# A minibinder against 3-hydroxyanthranilate 3,4-dioxygenase

The target is 3-hydroxyanthranilate 3,4-dioxygenase from leotiomyceta.

Target sequence: MALNLPKWLEKNKHLLQPPINNYCVYHPSSPETSGLTVMVVGGPNARTDYHINETPEFFYQHKGSMLLKTVNTSSTPHKFVDIPIHENSLYLLPANTPHNPVRFADTVGIVLEQARPADSIDRMRWYCKECANIVHEASFHCSDLGSQIKDAVIAFENNMEARTCKQCGTVNNSKPGEGEIQQPPRFPGD

Starting binder sequence: DELYEEEDAYFFYDDDYVLMFASDYYGDYQAAFYNLDEDKFYKSYKDKDLSLEAMIEIFKEFVNE

In silico complex, binder last:
């Protein structure tokens, strides 16, 4: 049976805000969806890490907008590129693109990810807010994304040495700063 | 009334209510009491030391009041 998203939302909208924020509607271990993860995602939610997935990710906004912060690493110095994804918009994120999804209250998104190849390494990277140098990076083979991300974020929060930029000496915050995400971007159709 | 675990979140159902409990990315635990028929939140909690077991007991009393 096809999932009707409006009907699913009528019963499950409580999952799309704290404490849950997201729900996996098709698991990669399911016989029907083997190899794909499909999540319905709400907010608010923000982090400071950039995630690097060796496979592509697909984004769709069913309701409201999100901001997908990315890094273009093909140049030196690397460039921060923020991608607004507004209601009814699709975006395909190329493999190996550092990205940081910022989500807002009362929004509904769809994210598709593939099951990682056996030799795939996911990375979480923090950039210095003052000089843009890499402050810290954690890596893992993704077998349980939610818990592995949480472990890495908690480890960074609790490690003053990791949070200290080796290039400029700035101690970077694990949590988003007050000025980083104050208001959602304005988009046509919002 | 039943306890379920989904990924890194826990769900405890009693009557028309559900307790939802999860950790966030910064080490705080969060909980909320939600009525499935009314589509309404009643209580929410956030604390570094929030206990699932204590939340279940508080939730059971809330449902039975």
């Amino acid at each position: 049976m096809a999932l009707n998203l409006p009907k699913w939302l009528e019963k499950n909208k409580h999952l799309l805000q704290p404490p849950i924020n997201n729900y996996c509607v098709y698991h990669p271990s399911s016989p029907e969806t083997s190899g794909l993860t499909v999540m319905v995602v709400g907010g608010p939610n923000a982090r400071t890490d950039y995630h690097i997935n060796e496979t592509p990710e697909f984004f769709y906004q069913h309701k409201g907008s999100m901001l997908l912060k990315t890094v273009n690493t093909s140049s030196t110095p690397h460039k921060f590129v923020d991608i607004p994804i507004h209601e009814n918009s699709l975006y395909l994120l190329p493999a190996n693109t550092p990205h940081n999804p910022v989500r807002f209250a009362d929004t509904v998104g769809i994210v598709l990810e593939q099951a990682r190849p056996a030799d795939s390494i996911d990375r979480m990277r923090w950039y210095c807010k003052e000089c843009a140098n890499i402050v810290h990076e954690a890596s893992f083979h993704c077998s349980d994304l939610g818990s592995q991300i949480k472990d890495a974020v908690i480890a960074f929060e609790n490690n003053m040495e990791a949070r200290t930029c080796k290039q400029c000496g700035t101690v970077n915050n694990s949590k988003p700063g007050e000025g980083e995400i104050q208001q959602p971007p304005r988009f046509p159709g919002d | 009334d039943e306890l379920y675990e989904e990924e890194d979140a826990y769900f405890f159902y009693d009557d028309d209510y559900v307790l939802m409990f999860a950790s966030d990315y910064y080490g705080d635990y969060q909980a909320a009491f939600y009525n499935l028929d009314e589509d309404k939140f009643y209580k929410s909690y956030k604390d570094k030391d929030l206990s699932l077991e204590a939340m279940i007991e508080i939730f059971k009393e809330f449902v039975n009041e």

All structures here are computed models, and all binding outcomes are predictions rather than measurements.

## The binder's sheet and loops, from target Lys13 to Cys24

The first variant changes binder Glu7 to Trp and Ala31 to Ile. Glu7, in a loop, grazes target Cys24, while Ala31, on strand 4, has no steady partner. The pair is computed to be unfavorable, and the binder cannot be placed reliably. Either larger side chain could be at fault.

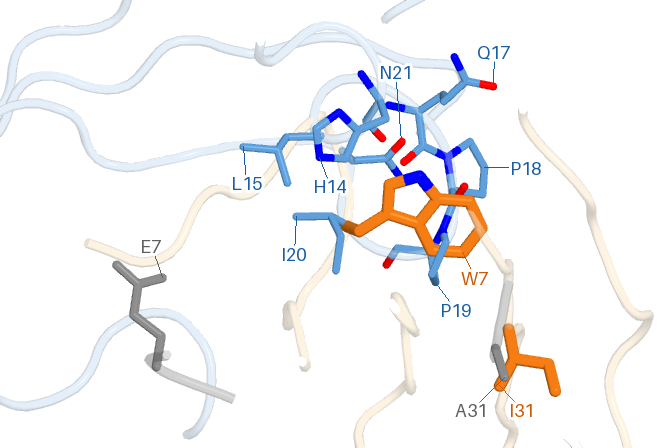
Glu7 to Trp and Ala31 to Ile, overlaid on the earlier pose near target His14, Pro19 and Ile20, with old side chains gray, new ones orange and target residues blue. Only one of the repeated predictions is pictured each time, with dashes for its possible hydrogen bonds; the text follows the consensus of the predictions, so the two can differ.

Next, binder Ala32 goes to Ile and Phe41 to Tyr. Ala32, on strand 4, rests on target Pro19, and Phe41, on strand 5, lies against target His14 and Gln17. The computed effect is about neutral, so the starting design remains the current lead. Ile32 keeps Pro19, but Tyr41 only brushes Gln17. The pose shifts: binder Tyr34 gains Gln17 and Leu36 gains His14, while Met20 loses target Ile20. The gains and losses may cancel.

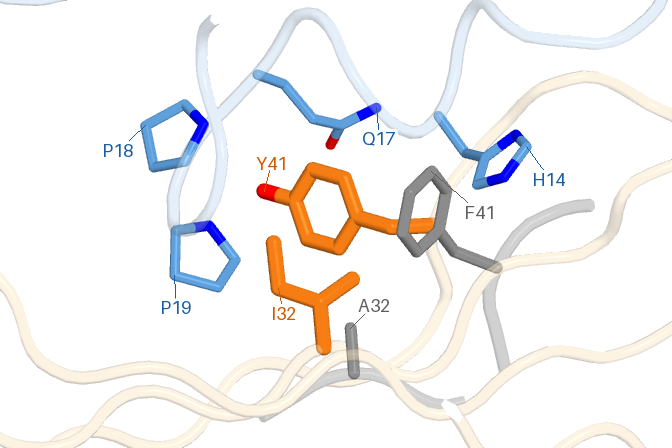
Ala32 to Ile and Phe41 to Tyr, with target His14, Gln17 and Pro19.

Binder Tyr34, which leans on target His14 from strand 4, is changed to Met. This is computed to be unfavorable, with no dependable pose. A flexible chain probably replaces the flat ring poorly against histidine.

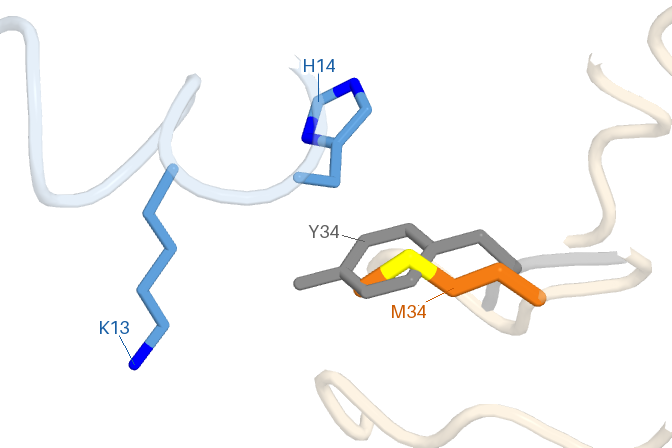
Tyr34 to Met, with target Lys13 and His14.

Two binder loop changes come together, Glu7 to Gln and Leu36 to Phe, where the old residues just reach target Cys24 and His14, respectively. The variant is computed to be favorable and becomes the current lead. Gln7 fits against target Tyr23 and Cys24 and hydrogen-bonds to the Cys24 backbone, while Phe36 settles on His14. Elsewhere, binder Asp39 gains a salt bridge to target Lys13, and binder Tyr26 trades target Val153 for a hydrogen bond to the Ala46 backbone. Both the neutral amide and the aromatic ring plausibly help, but their shares cannot be separated.

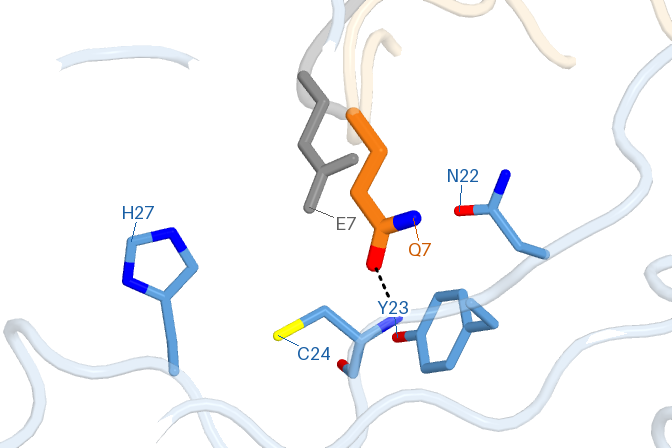
Glu7 to Gln, with target Tyr23 and Cys24.

On binder strand 3, Met20 spans target His14, Pro19 and Ile20. Changing it to Thr is computed to be unfavorable and leaves the pose uncertain. Threonine is likely too short and polar to cover that patch.

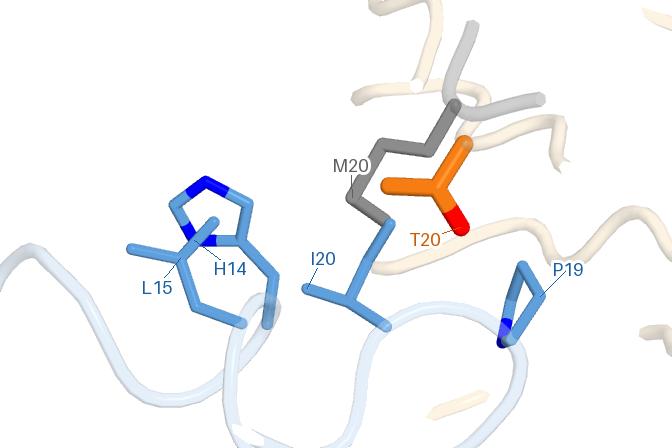
Met20 to Thr, with target His14, Pro19 and Ile20.

Binder Asp39 to Tyr replaces the strand 5 residue that pairs with target Lys13. The result is computed to be roughly neutral, and Asp stays. Tyr39 merely skims target Glu10, while binder Tyr26 regains target Val153 and Pro176. Either the salt bridge is worth little or that packing offsets its loss.

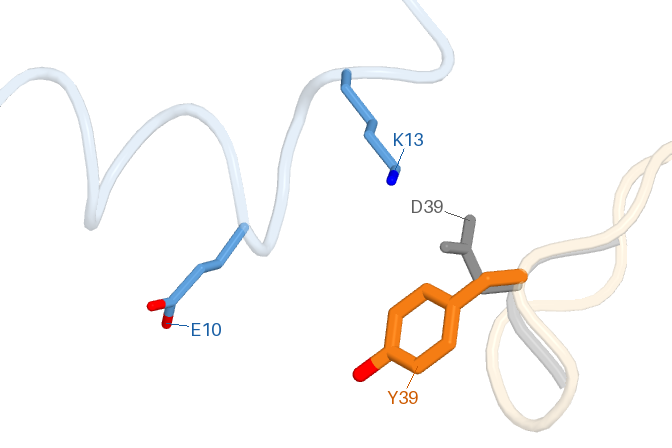
Asp39 to Tyr, with target Glu10 and Lys13.

Another variant changes binder Phe11 to Lys and Phe36 to Arg. Phe11, on strand 2, sits against target Leu15 and Ile20, and Phe36 against target His14. Together they are computed to be strongly unfavorable, and no reliable complex emerges. Putting charges where rings were packed is the likely cost, though neither change is tested alone.

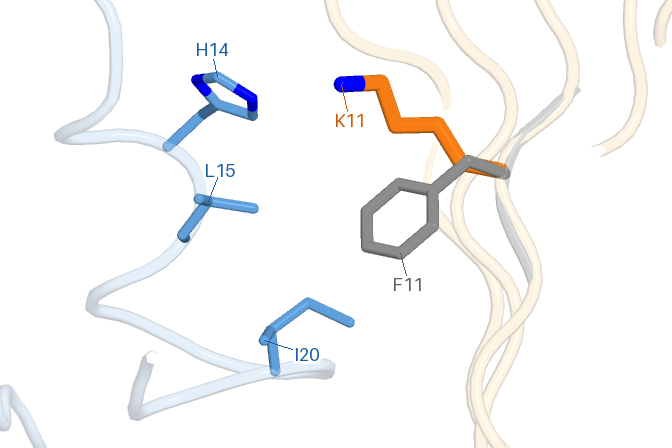
Phe11 to Lys, overlaid on the earlier pose with target His14, Leu15 and Ile20.

## Binder strand 3 and the Tyr26 loop

Binder Tyr26 hydrogen-bonds to the backbone of target Ala46 and lies along Ser174 and Lys175, while binder Gln30, on strand 4, meets target Pro19. Tyr26 to Ala with Gln30 to Leu is computed to be unfavorable. The binder's placement becomes uncertain, plausibly from losing the tyrosine's ring and hydroxyl, though Leu30 may contribute.

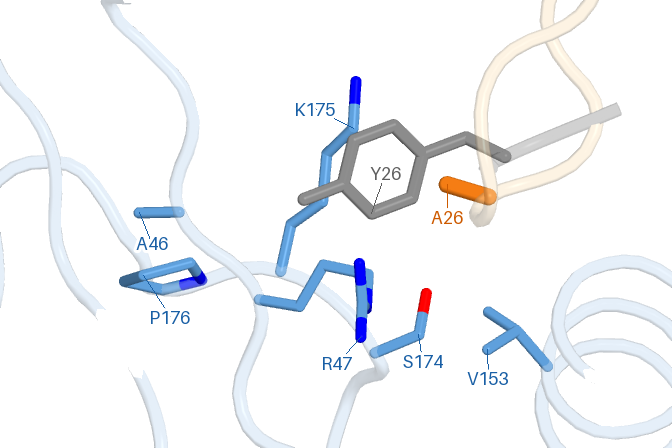
Tyr26 to Ala, with target Ala46, Val153, Ser174 and Lys175.

Binder Phe21 to Leu alters a strand 3 residue that hardly touches target Pro19. Computed to be favorable, it joins the current lead. Leu21 has no steady target contact. Binder Tyr26 regains target Val153 and moves its hydrogen bond from the Ala46 backbone to that of Ser174, binder Lys46 no longer sits near the like-charged target Lys175, and binder Met20 loses Pro19. The benefit appears indirect, and its cause is unclear.

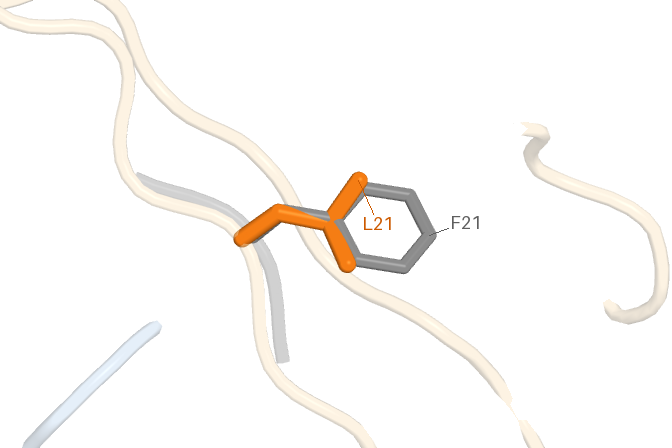
Phe21 to Leu, with no target residue near enough to draw.

Binder Met20 to Thr is tried again in this background, where the methionine touches target His14 and Ile20. Here it is computed to be strongly unfavorable. Again there is no trustworthy pose, consistent with a need for a long nonpolar side chain.

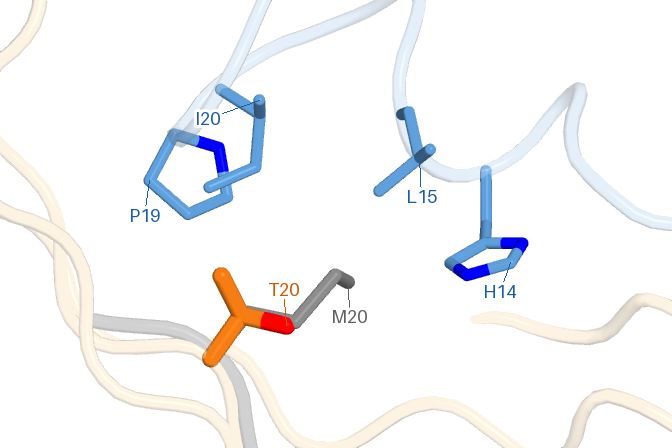
Met20 to Thr, overlaid on the earlier pose with target His14, Pro19 and Ile20.

## Binder strands 1 and 2, facing target Ile20 and Tyr23

Binder Glu6, on strand 1, both rests against target Tyr23 and hydrogen-bonds to it. Its change to Trp is computed to be strongly unfavorable, without a settled pose. The indole probably cannot reproduce the carboxylate's hydrogen bond and may be too bulky.

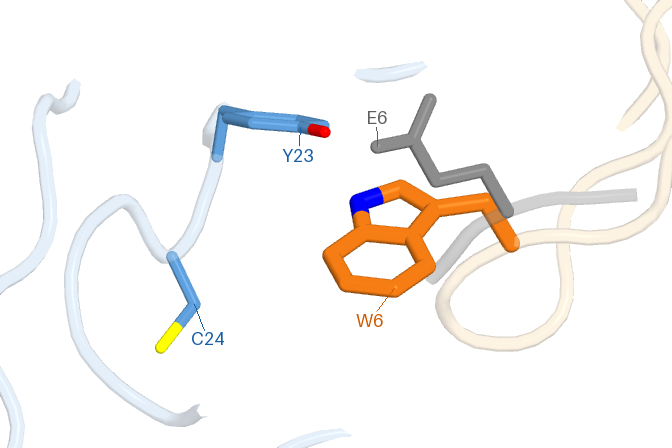
Glu6 to Trp, with target Tyr23 and Cys24.

On strand 2, binder Ala9 to Val enlarges a residue in light contact with target Ile20. This too is computed to be strongly unfavorable. With no reliable pose to inspect, crowding by the branched side chain is only a guess.

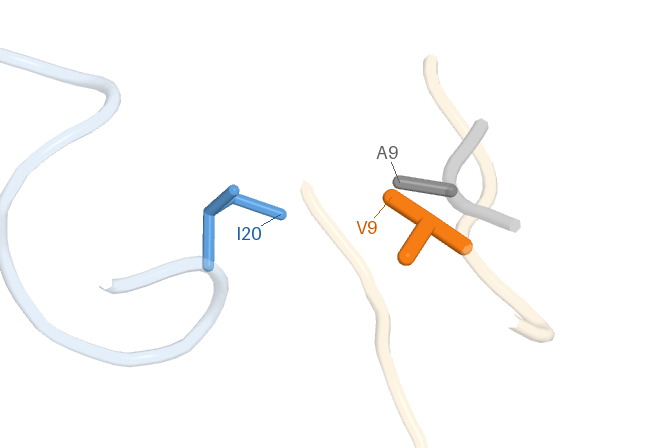
Ala9 to Val, with target Ile20.

Binder Phe11 to Leu is combined with Asp24 to Lys. Phe11 covers target Leu15 and Ile20, and Asp24, on strand 3, grazes target Lys150. The combination is computed to be strongly unfavorable, and the complex is poorly defined. Leucine may underfill the hydrophobic patch, Lys24 may repel Lys150, or both.

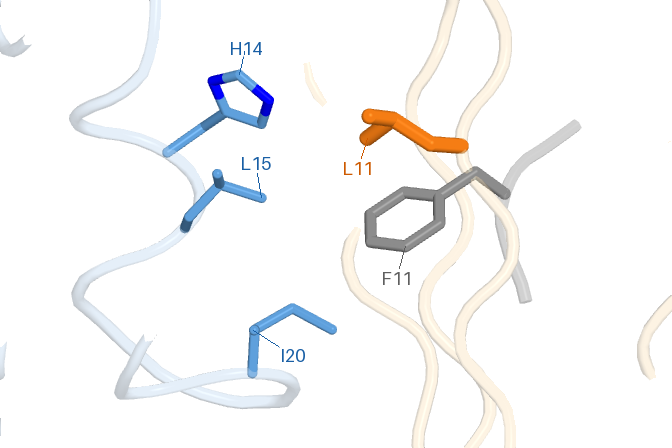
Phe11 to Leu, overlaid on the earlier pose with target His14, Leu15 and Ile20.

## The target's Gln17 loop and Lys150 helix

Binder Phe41, lying against target His14 and Gln17, is changed to Thr. The change is computed to be strongly favorable and enters the current lead. Thr41 hydrogen-bonds to Gln17, which binder Tyr34 now also touches, and target Pro19 packs with binder Met20 in place of Gln30 and Ala32. A small hydroxyl side chain seems to suit the glutamine's amide better than a ring does. The neutral Tyr41 variant also gained the Tyr34 contact, but lacked this hydrogen bond.

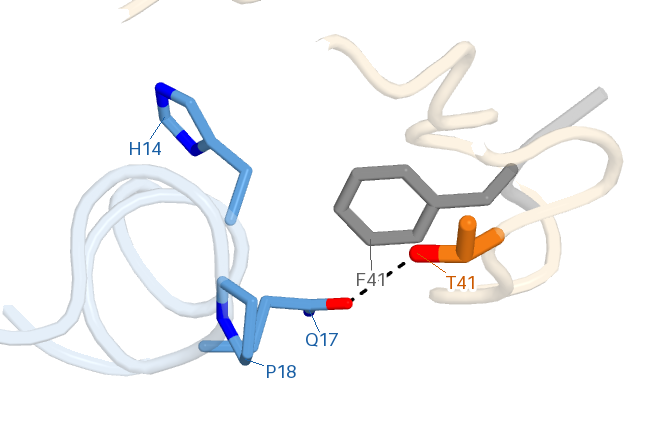
Phe41 to Thr, with target His14, Gln17 and Pro18.

Binder Ser23 to Glu replaces a strand 3 residue that hydrogen-bonds to target Lys150. It is computed to be unfavorable. Glu23 forms a salt bridge with the lysine, but binder Tyr25 loses target Val153. The longer side chain may disturb packing worth more than the charge pair.

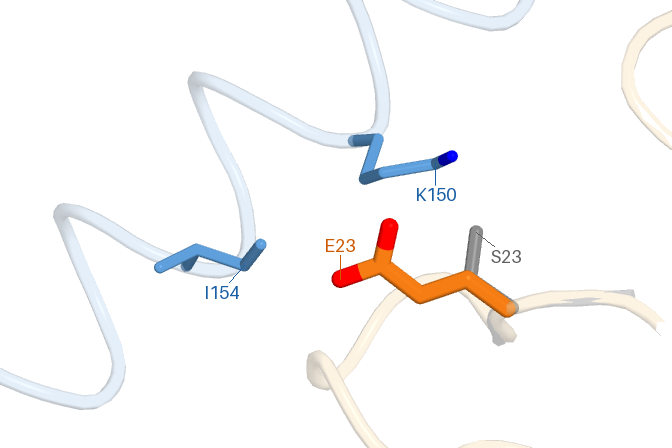
Ser23 to Glu, with target Lys150 and Ile154.

Binder Met20, again spanning target His14, Pro19 and Ile20, goes to Ala. The outcome is computed to be strongly unfavorable. Ala20 keeps Pro19 and Ile20 but loses His14, which binder Phe11 and Val18 now touch, and binder Gln7 loses its packing with target Cys24. As with threonine, insufficient reach is the likely problem.

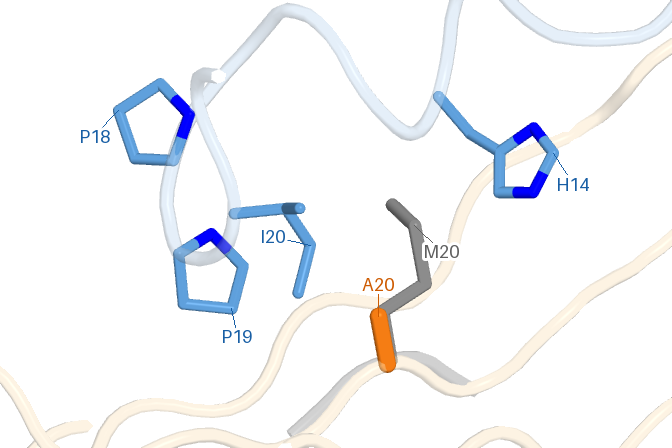
Met20 to Ala, with target His14, Pro19 and Ile20.

Binder Ser23 to Glu is then paired with Gln30 to Val. Ser23 hydrogen-bonds to target Lys150, and Gln30 now only brushes target Pro18 and Pro19. This variant is computed to be unfavorable. Val30 meets Pro19, Glu23 lies against Lys150 without a salt bridge, and binder Gln7 trades packing with target Cys24 for a hydrogen bond to the Asn22 backbone. Given its effect alone, Glu23 is the likelier liability, and Val30 does not rescue it.

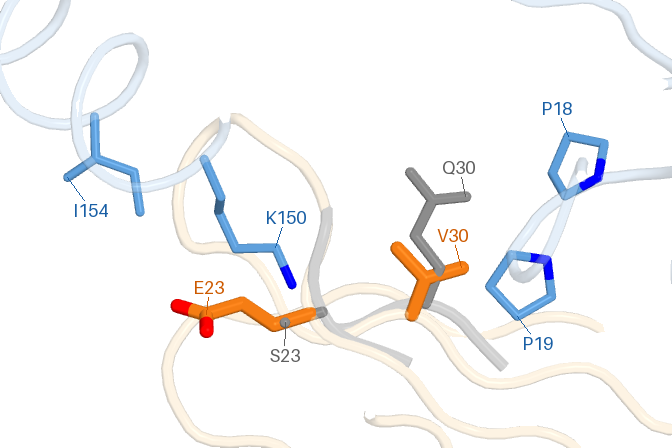
Ser23 to Glu and Gln30 to Val, with target Pro18, Pro19, Lys150 and Ile154.

## The whole interface

The best design carries Glu7 to Gln, Phe21 to Leu, Leu36 to Phe and Phe41 to Thr. It is computed to be far more favorable than the start, with a confidently modelled interface.

Final binder sequence: DELYEEQDAYFFYDDDYVLMLASDYYGDYQAAFYNFDEDKTYKSYKDKDLSLEAMIEIFKEFVNE

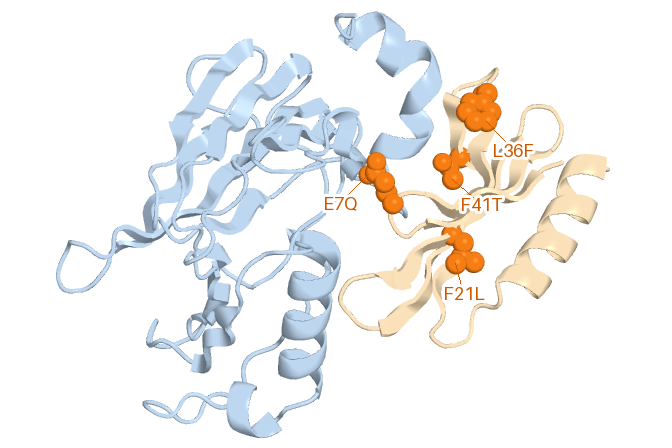
The final complex, with the target pale blue, the binder pale orange and the changed side chains as orange spheres.

The predictions favor nonpolar cover over target His14, Leu15, Pro19 and Ile20. The clearest needs are a long side chain at binder position 20 and a ring at 34. Phe11 and Phe36 also appear useful, on evidence from paired changes. At a second patch, binder Tyr25 lies against target Arg47, Ile149, Lys150 and Val153, and binder Tyr26 reaches Val153 and Ser174 to Pro176, though neither tyrosine is tested alone.

Around these patches, the models favor polar groups of fitting length: binder Glu6 for target Tyr23, Gln7 for the Cys24 backbone, Ser23 for Lys150 and especially Thr41 for Gln17. They prefer Leu to Phe at binder position 21 and tolerate Tyr at 39. They argue against shortening Met20, adding bulk at positions 6 or 9, replacing both contacting phenylalanines with charged residues, or gaining a salt bridge to target Lys150 at the expense of nearby packing.